# A nanobody against a Pedobacter DUF3060 protein

The starting design was a 124-residue nanobody lying against the strands of a DUF3060 domain-containing protein from Pedobacter. Every structure and binding outcome described here was predicted by computation, not measured.

Target sequence: MNVVGSSINVVITGNCNSIKVTGAGIKVKAQGVKVIRIQGADSGVTYTSSPNKNGKAISSVSGAASYVTKVK

Starting nanobody, numbered sequentially: QVQLVESGGGLVQPGGSLRLSCAASGFTISDYDIGWFRQDPGKEREFVAALIVRVGIIAYADSVKGRFTISRDNAKNTLYLQMNNPKPEDTAVYYCARGEEGGGFGLYKNFGYWGQGTQVTVSS

A model of the two together, with the target as the first chain:
Amino acid sequence: MNVVGSSINVVITGNCNSIKVTGAGIKVKAQGVKVIRIQGADSGVTYTSSPNKNGKAISSVSGAASYVTKVK
Amino acid sequence: QVQLVESGGGLVQPGGSLRLSCAASGFTISDYDIGWFRQDPGKEREFVAALIVRVGIIAYADSVKGRFTISRDNAKNTLYLQMNNPKPEDTAVYYCARGEEGGGFGLYKNFGYWGQGTQVTVSS
């Protein structure tokens, strides 16, 4: 699943295998996810669960002030 | 030929409700990413909600999550946006749009087919 653009705040319903973020100022609130890729600045993905063995998404972050965070 | 025709816009009071419709022709709406964008005069179009068909999920702009609901009726080939508890900042022209193959969502430039739009005005 690809989120592309700038200054976008998105909430995803349901679970997905992968999230790719491309751009700047993109914030994504997700549920279950396996893989997260961020190619952009000031962008982040928060997620609640992962089916991976350690319960965490495999993440790759490229860009200043960008993040991936598992929440509650 | 691909066509998207929005309807259902109008004046609504804060806290009320309104349902927008987008009648699609020339393609089957269950085969493509499809969604709603909105635009204030002089600004770029802003993402509102989309059905992401390849992974079977729904995405919302955070500003509308819990208030707006996107849905479709495949038999009528029609997309809907249910707008509950609208606020003055939701005042805009609302557009229905179809995604292109292999594209992302979130930015209006990734969508290739558009309706003419329907005005929604939320009184203050």
């Amino acid at each position: 699943m690809n989120v592309v653009g700038s200054s976008i705040n998105v909430v995803i319903t349901g679970n997905c295998n992968s999230i790719k973020v491309t751009g700047a100022g993109i914030k994504v609130k997700a549920q279950g996810v396996k893989v997260i890729r961020i190619q952009g600045a000031d962008s982040g993905v928060t997620y609640t669960s992962s089916p991976n063995k350690n319960g965490k998404a495999i993440s790759s972050v490229s860009g200043a002030a960008s993040y991936v965070t598992k929440v509650k | 030929q691909v066509q998207l025709v929005e309807s259902g816009g109008g004046l609504v009071q804060p806290g009320g409700s309104l349902r927008l419709s987008c009648a699609a022709s020339g393609f089957t709406i269950s085969d493509y990413d499809i969604g709603w964008f909105r635009q204030d005069p002089g600004k770029e179009r802003e993402f509102v909600a989309a059905l992401i068909v390849r992974v079977g999920i729904i995405a919302y702009a955070d500003s509308v999550k819990g208030r707006f609901t996107i849905s479709r009726d495949n038999a009528k080939n029609t997309l809907y946006l249910q707008m509950n508890n609208p606020k003055p900042e939701d005042t805009a022209v609302y557009y229905c749009a179809r995604g292109e193959e292999g594209g992302g969502f979130g930015l209006y430039k990734n969508f290739g087919y558009w309706g003419q739009g329907t005005q929604v005005t939320v009184s203050s």

The binder's CDR2 and adjoining framework ran along one target strand, where I58, Y60 and D62 formed backbone hydrogen bonds with target T13, V11 and N9, respectively. In CDR3, F105 and L107 paired with the backbone of target N2 and V4. All mutations below are in the binder, and each variant was built on the baseline, the best design up to that point.

## Variant 1: I58P, L107R

I58 and L107 made backbone hydrogen bonds with target T13 and V4, respectively. With these mutations, predicted affinity decreased. No reliable pose emerged. Proline lacks an amide hydrogen and may have disrupted strand pairing, although arginine could also have contributed.

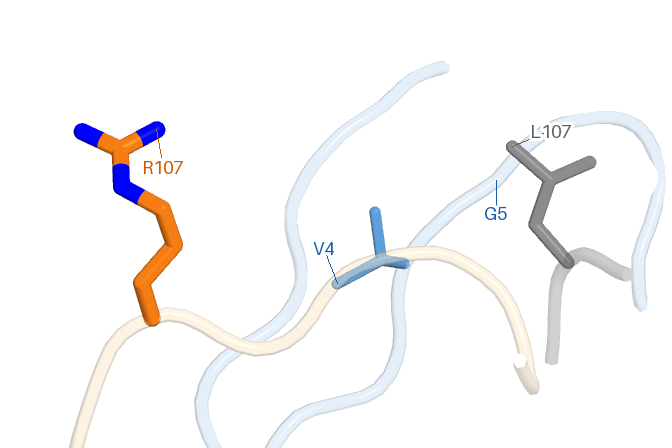
L107R overlaid on the baseline pose near target V4 and G5, with the old side chain gray, the new one orange and target residues blue. Here and below, any dashes link polar atoms that lie close in one sampled model; a bond that most other predictions lack is treated as absent in the text.

## Variant 2: F105L, L107M, N110D

In CDR3, F105 packed against target M1, N2, V3 and V10, L107 bonded to target V4, and N110 grazed it. The variant underperformed the baseline in the prediction. Its placement was uncertain, perhaps because leucine covered less of the hydrophobic patch than phenylalanine had.

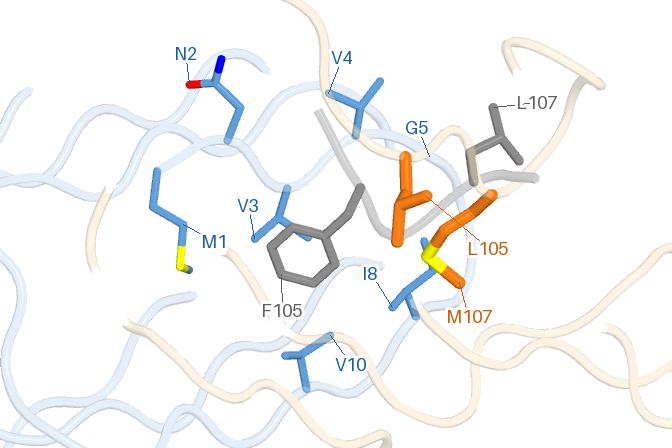
F105L and L107M overlaid on the baseline pose near target M1 to G5 and V10.

## Variant 3: I57V, A59L

In CDR2, I57 rested on target M1 and I12, while A59 just reached target V10 and V11. This variant was a weaker predicted binder than the baseline. It found no dependable pose; leucine may have been too bulky so near the paired strand.

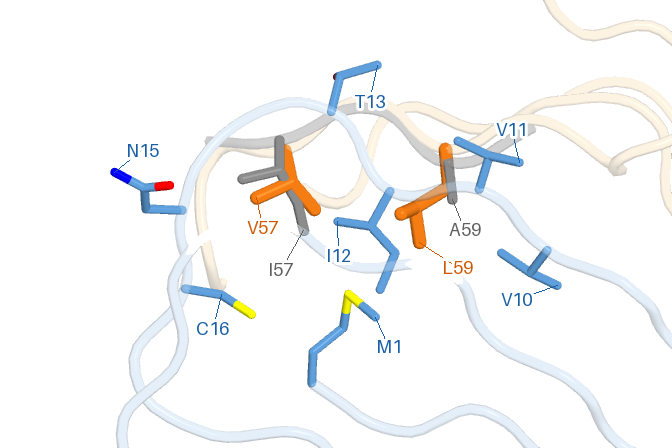
I57V and A59L overlaid on the baseline pose near target M1 and V10 to I12.

## Variant 4: I52M

I52 in CDR2 lay against target M1. With methionine there, predicted association was disfavored relative to the baseline. The complex was poorly defined, leaving no contacts to explain the loss.

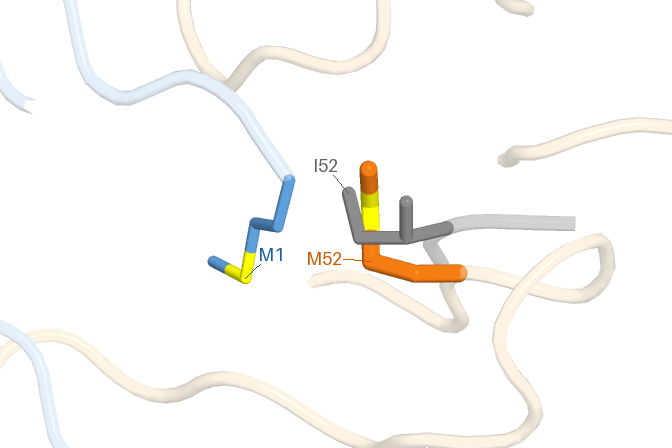
I52M beside target M1.

## Variant 5: I52W

Tryptophan replaced the same isoleucine beside target M1. Predicted affinity showed no real departure from the baseline. W52 made no lasting contact, and the binder shifted: G56 took over from I58 in bonding to target T13, Y60 released the backbone of target V11, and framework F47 met target I8. Gains and losses apparently balanced, and the baseline was kept.

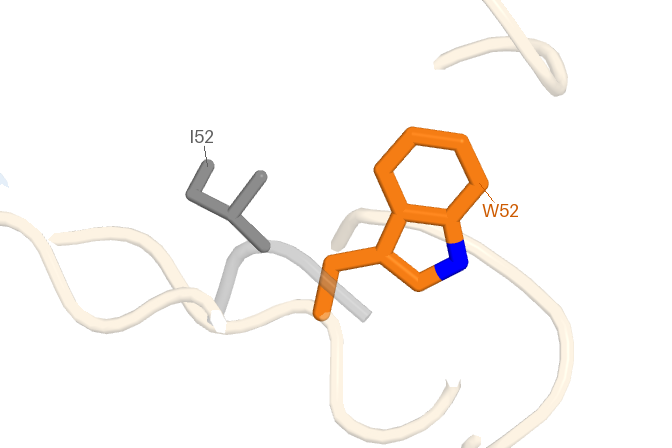
I52W, with the old binder overlaid on the new pose and no target residue close enough to draw.

## Variant 6: G106Y, L107K

G106 in CDR3 brushed target V4 and I8, and L107 paired with target V4. As a result of the mutations, computed affinity fell. No clear pose remained. A ring in place of glycine may have crowded the loop, though lysine's part was not separated.

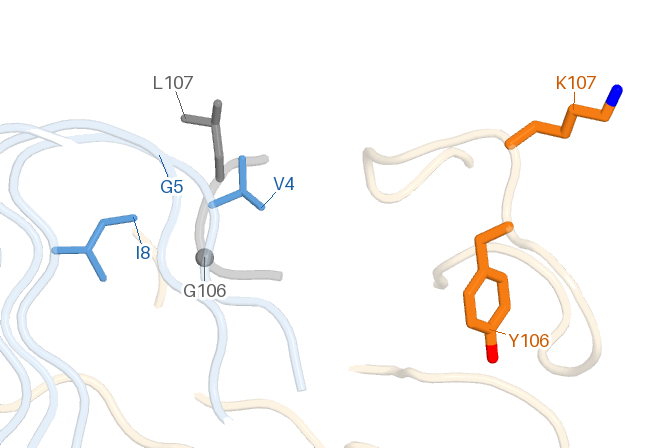
G106Y and L107K overlaid on the baseline pose near target V4, G5 and I8.

## Variant 7: D33N

D33 in CDR1 had no stable contact with the target. The variant was predicted to outperform the baseline by a wide margin, and replaced it.

N33 made no stable contact either, but the binder slid along the strand. G56 now bonded to target T13, I58 took over target V11 from Y60, and F47 packed against target I8. I52W had produced a similar shift without benefit, so the contacts alone did not explain the gain. Removing the negative charge may have helped indirectly.

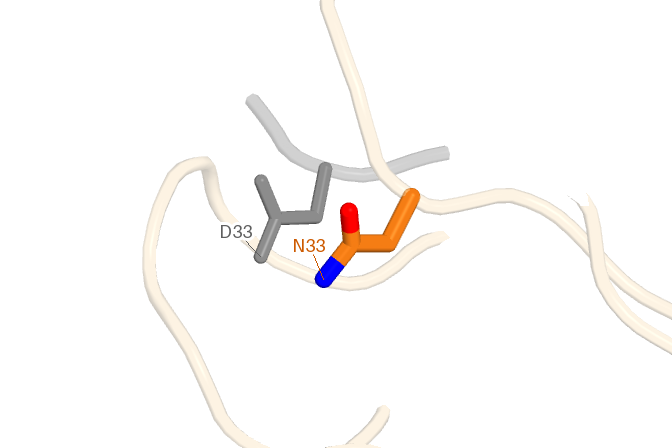
D33N, with no target residue close enough to draw.

## Variant 8: I57L, F105Y, L107F

I57 touched target M1 and I12, F105 covered target M1 to V3 and V10, and L107 now lay on target V4 and G5. Set against the new baseline, this was a much weaker predicted binder. It had no reliable pose. Three packing residues had changed together, so none could be singled out.

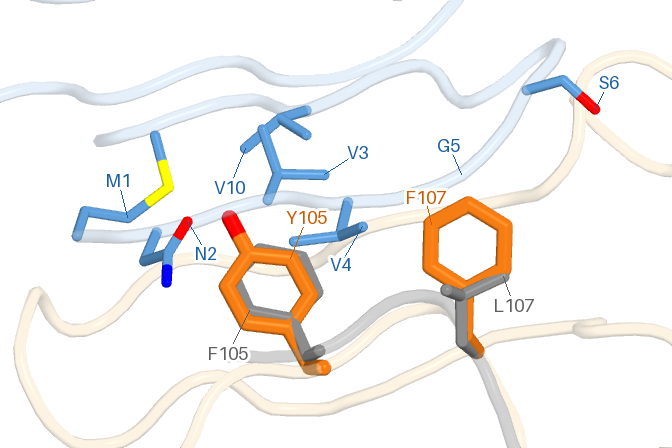
F105Y and L107F overlaid on the baseline pose near target M1 to S6 and V10.

## Variant 9: G56N, I57V, I58F

G56 and I58 bonded to the backbone of target T13 and V11, flanking I57 on target M1 and I12. Predicted association was favored over the baseline, and all three mutations were carried forward.

The backbone bonds survived, V57 kept the isoleucine's partners, and F58 added packing on target T13, although A59 lost its contact with target V10. The added packing may have helped. Valine's acceptance here also cast suspicion on A59L in variant 3, albeit in a different pose.

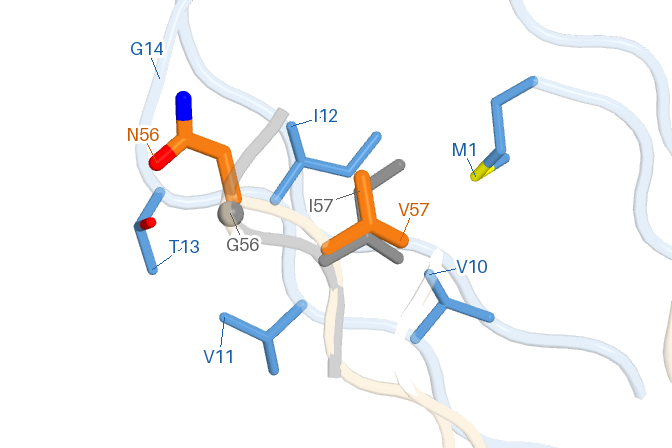
G56N and I57V beside target M1, I12 and T13.

## Variant 10: G106Y, N110W

Both G106 and N110 lightly touched target V4, and G106 also reached target I8. Predicted affinity showed a steep decline from the baseline. The pose was unresolved, plausibly because the loop could not accommodate one or both large rings.

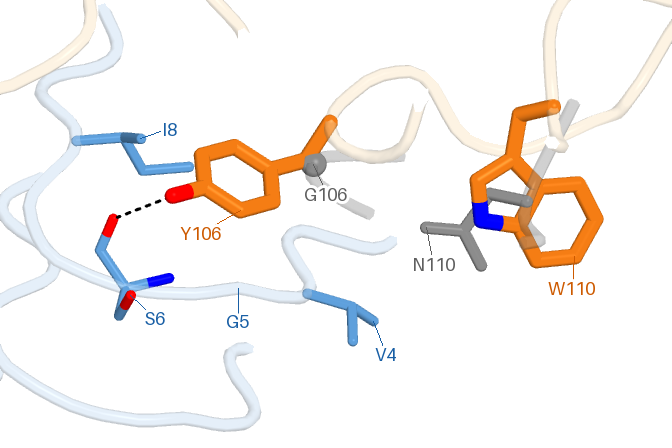
G106Y and N110W near target V4 to S6 and I8.

## Variant 11: F105Y

F105 packed against target M1, N2, V3 and V10 while pairing with the backbone of target N2 and V4. With one hydroxyl added, predicted affinity dropped sharply. No credible pose remained. This mostly hydrophobic site probably offered the hydroxyl neither room nor a bonding partner, which could also account for variant 8.

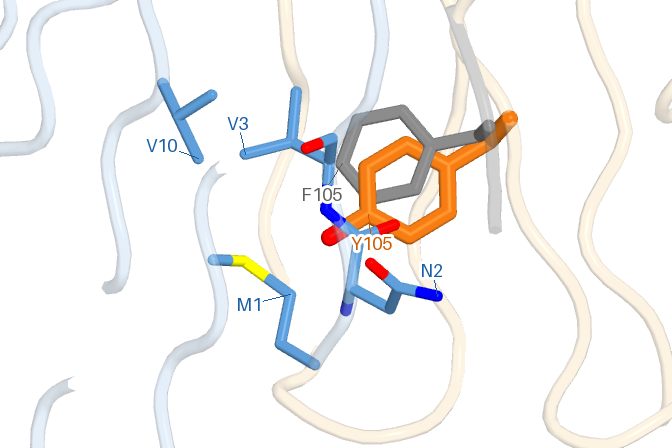
F105Y overlaid on the baseline pose near target M1, N2, V3 and V10.

## Variant 12: N56S, G106S

N56 hydrogen-bonded to target T13, and G106 skimmed target V4 and I8. The variant fell far short of the baseline in the prediction. S56 kept the bonds to target T13, but CDR3 rearranged: S106 displaced L107 from target V4, and Y108 met target G5. That pattern suggested position 106 as the cause.

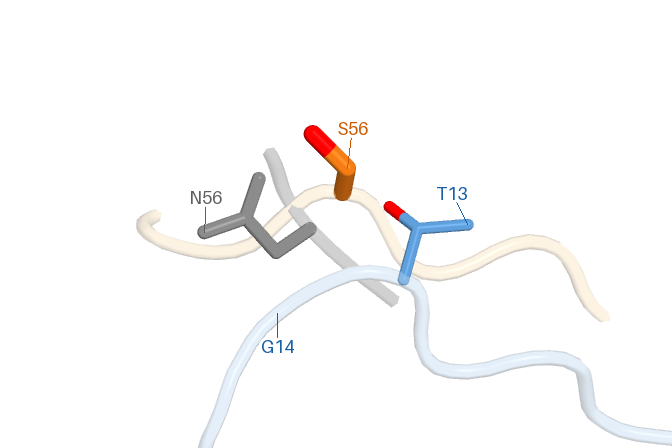
N56S beside target T13 and G14.

## Variant 13: I52L, G104Y

I52 no longer had a steady contact, and G104 in CDR3 only grazed target N2. This variant was a stronger predicted binder and became the baseline.

L52 reached target M1, Y104 packed against target N2 and V4, and G102 gained a hydrogen bond to target N2, while F58 left target T13. Either new side chain may have helped by covering more of the target's N-terminal strand.

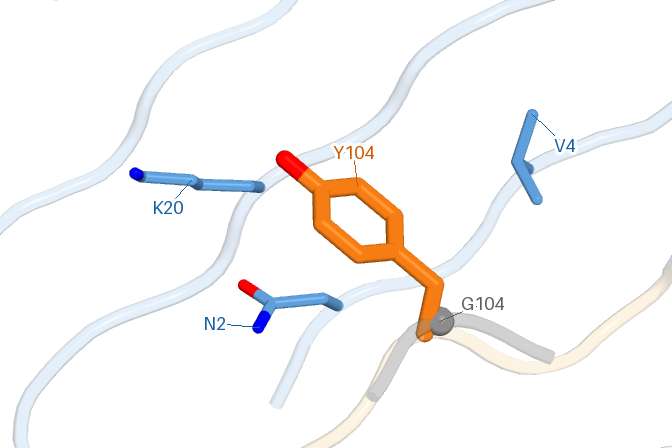
G104Y near target N2, V4 and K20.

## Variant 14: F58T, Y104Q

F58 paired with the backbone of target V11, and Y104 lay on target N2 and V4. Computed association was favored over the baseline, and both mutations were retained.

T58 and Q104 preserved those contacts, while G102 lost its bond to target N2, so the contacts did not explain the improvement. Threonine's preference for strands may have contributed, and neither position appeared to need a ring.

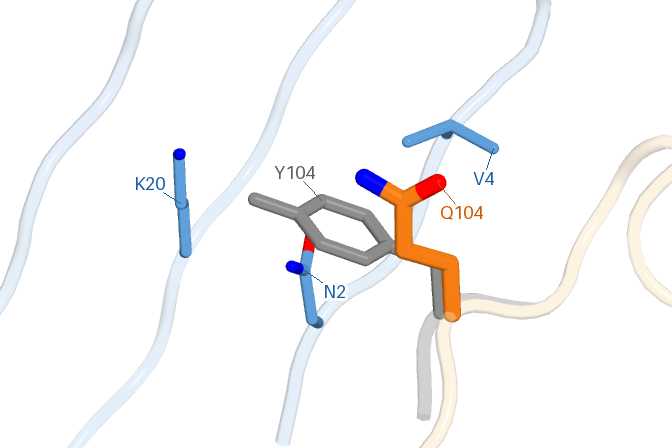
Y104Q near target N2, V4 and K20.

## Variant 15: A59Y, F105W

A59 now packed against target V10, as did F105, which also covered target M1 to V3. Predicted affinity declined markedly from the baseline. No firm pose was found; enlarging two residues that shared one target side chain probably overfilled the space.

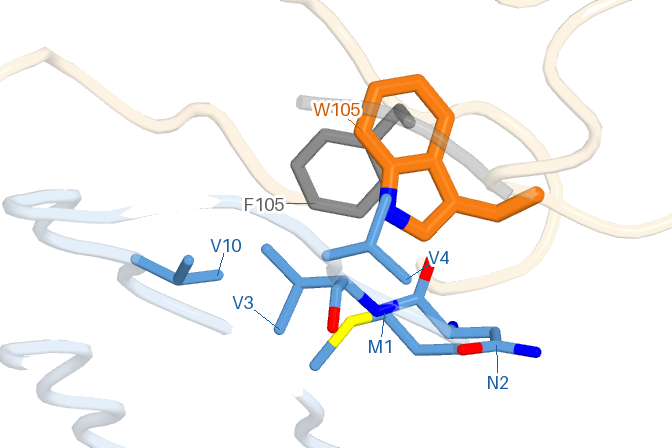
F105W overlaid on the baseline pose near target M1 to V4 and V10.

## Variant 16: F105M, G106Y

F105 occupied its hydrophobic patch, with G106 just touching target V4 and I8. With these mutations, predicted affinity decreased greatly. The binder had no settled placement. Losing the flat ring, losing glycine, or both could have been responsible.

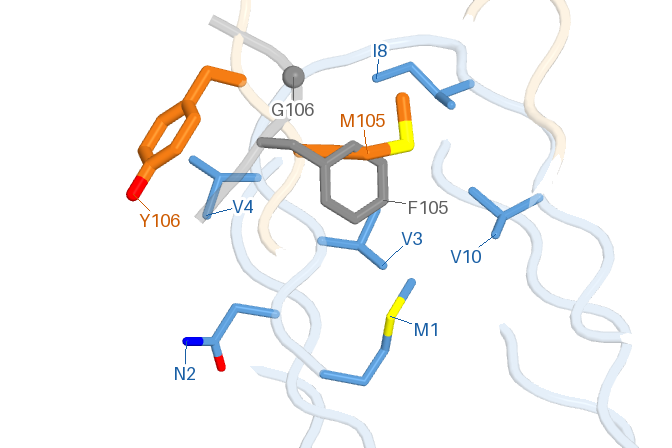
F105M and G106Y near target M1 to V4, I8 and V10.

## Variant 17: T58Y, A59M, L107W

T58 paired with target V11, A59 touched target V10, and L107 rested on target V4 and G5. The variant substantially underperformed the baseline in the prediction. Its pose was uncertain. Because position 58 had already accepted a ring, bulk at 59 or 107 was the likelier problem.

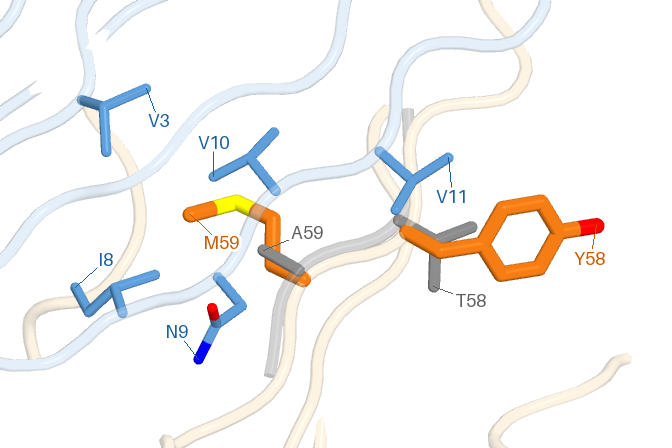
A59M and T58Y near target V3 and I8 to V11.

## Variant 18: L52S, G106D

L52 by now made only slight contact with target M1, as G106 did with target V4 and I8. This was a far weaker predicted binder than the baseline.

S52 had no lasting contact. D106 packed against target N2 and Y108 against target V4, while Q104 lost both and F105 lost its packing on target N2. Aspartate seemed to have disturbed the loop, though its effect was not isolated.

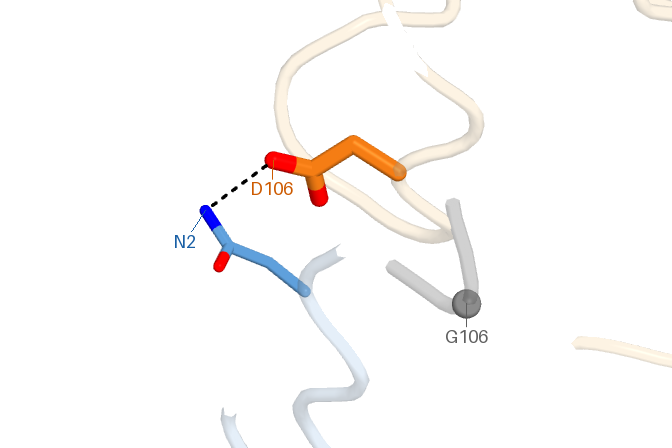
G106D near target N2, with the old binder overlaid on the new pose.

## Variant 19: G106S

Serine alone replaced the glycine that skirted target V4 and I8. Predicted association was strongly disfavored relative to the baseline. No reliable pose was obtained. Even a small side chain was costly, suggesting that the loop needed glycine's compactness or backbone freedom, consistent with every other substitution here.

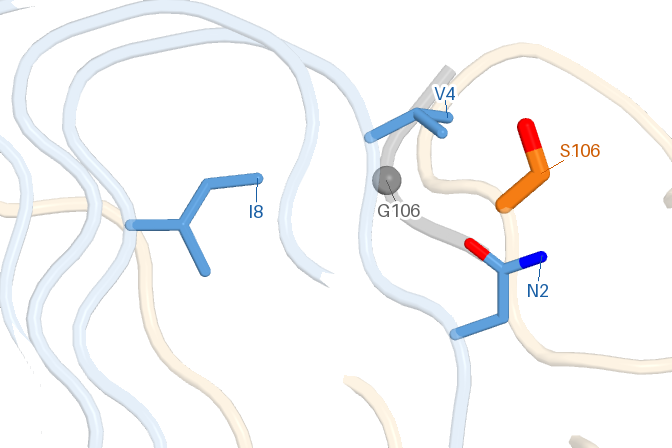
G106S overlaid on the baseline pose near target N2, V4 and I8.

## The final design

Variant 14 was the best overall, with a confidently modelled interface and far better predicted binding than the start. It carried D33N, I52L, G56N, I57V, I58T and G104Q.

Final sequence: QVQLVESGGGLVQPGGSLRLSCAASGFTISDYNIGWFRQDPGKEREFVAALLVRVNVTAYADSVKGRFTISRDNAKNTLYLQMNNPKPEDTAVYYCARGEEGGQFGLYKNFGYWGQGTQVTVSS

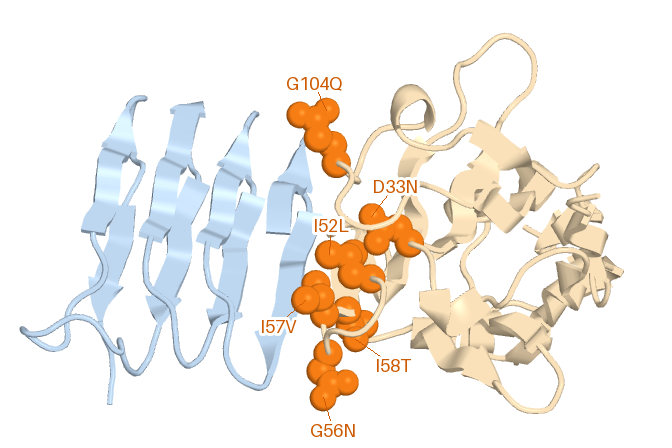
The final complex, with the target pale blue, the binder pale orange and side chains that differ from the start as orange spheres.

## What the target wants from a binder

The predictions favored backbone pairing along two target segments. Binder N56, T58, Y60 and D62 paired with target T13, V11, N9 and S7, respectively, while binder F105 paired with target N2 and V4.

For side chains, they favored phenylalanine at binder position 105, on target M1, V3 and V10, followed by glycine at 106. Modest hydrophobic residues suited the surrounding contacts: V57 on target M1 and I12, A59 on target V10, and L107 on target V4 and G5. Framework F47 covered target I8. Positions 58 and 104 accepted aromatic or polar residues, with threonine and glutamine the preferred pair. At position 33, neutral asparagine was strongly favored over aspartate despite making no steady contact.

The clearest things to avoid were a hydroxyl on the ring at 105 and a side chain at 106. Proline at 58, larger residues at 59 and replacements for L107 were also disfavored, but were tested only alongside other mutations.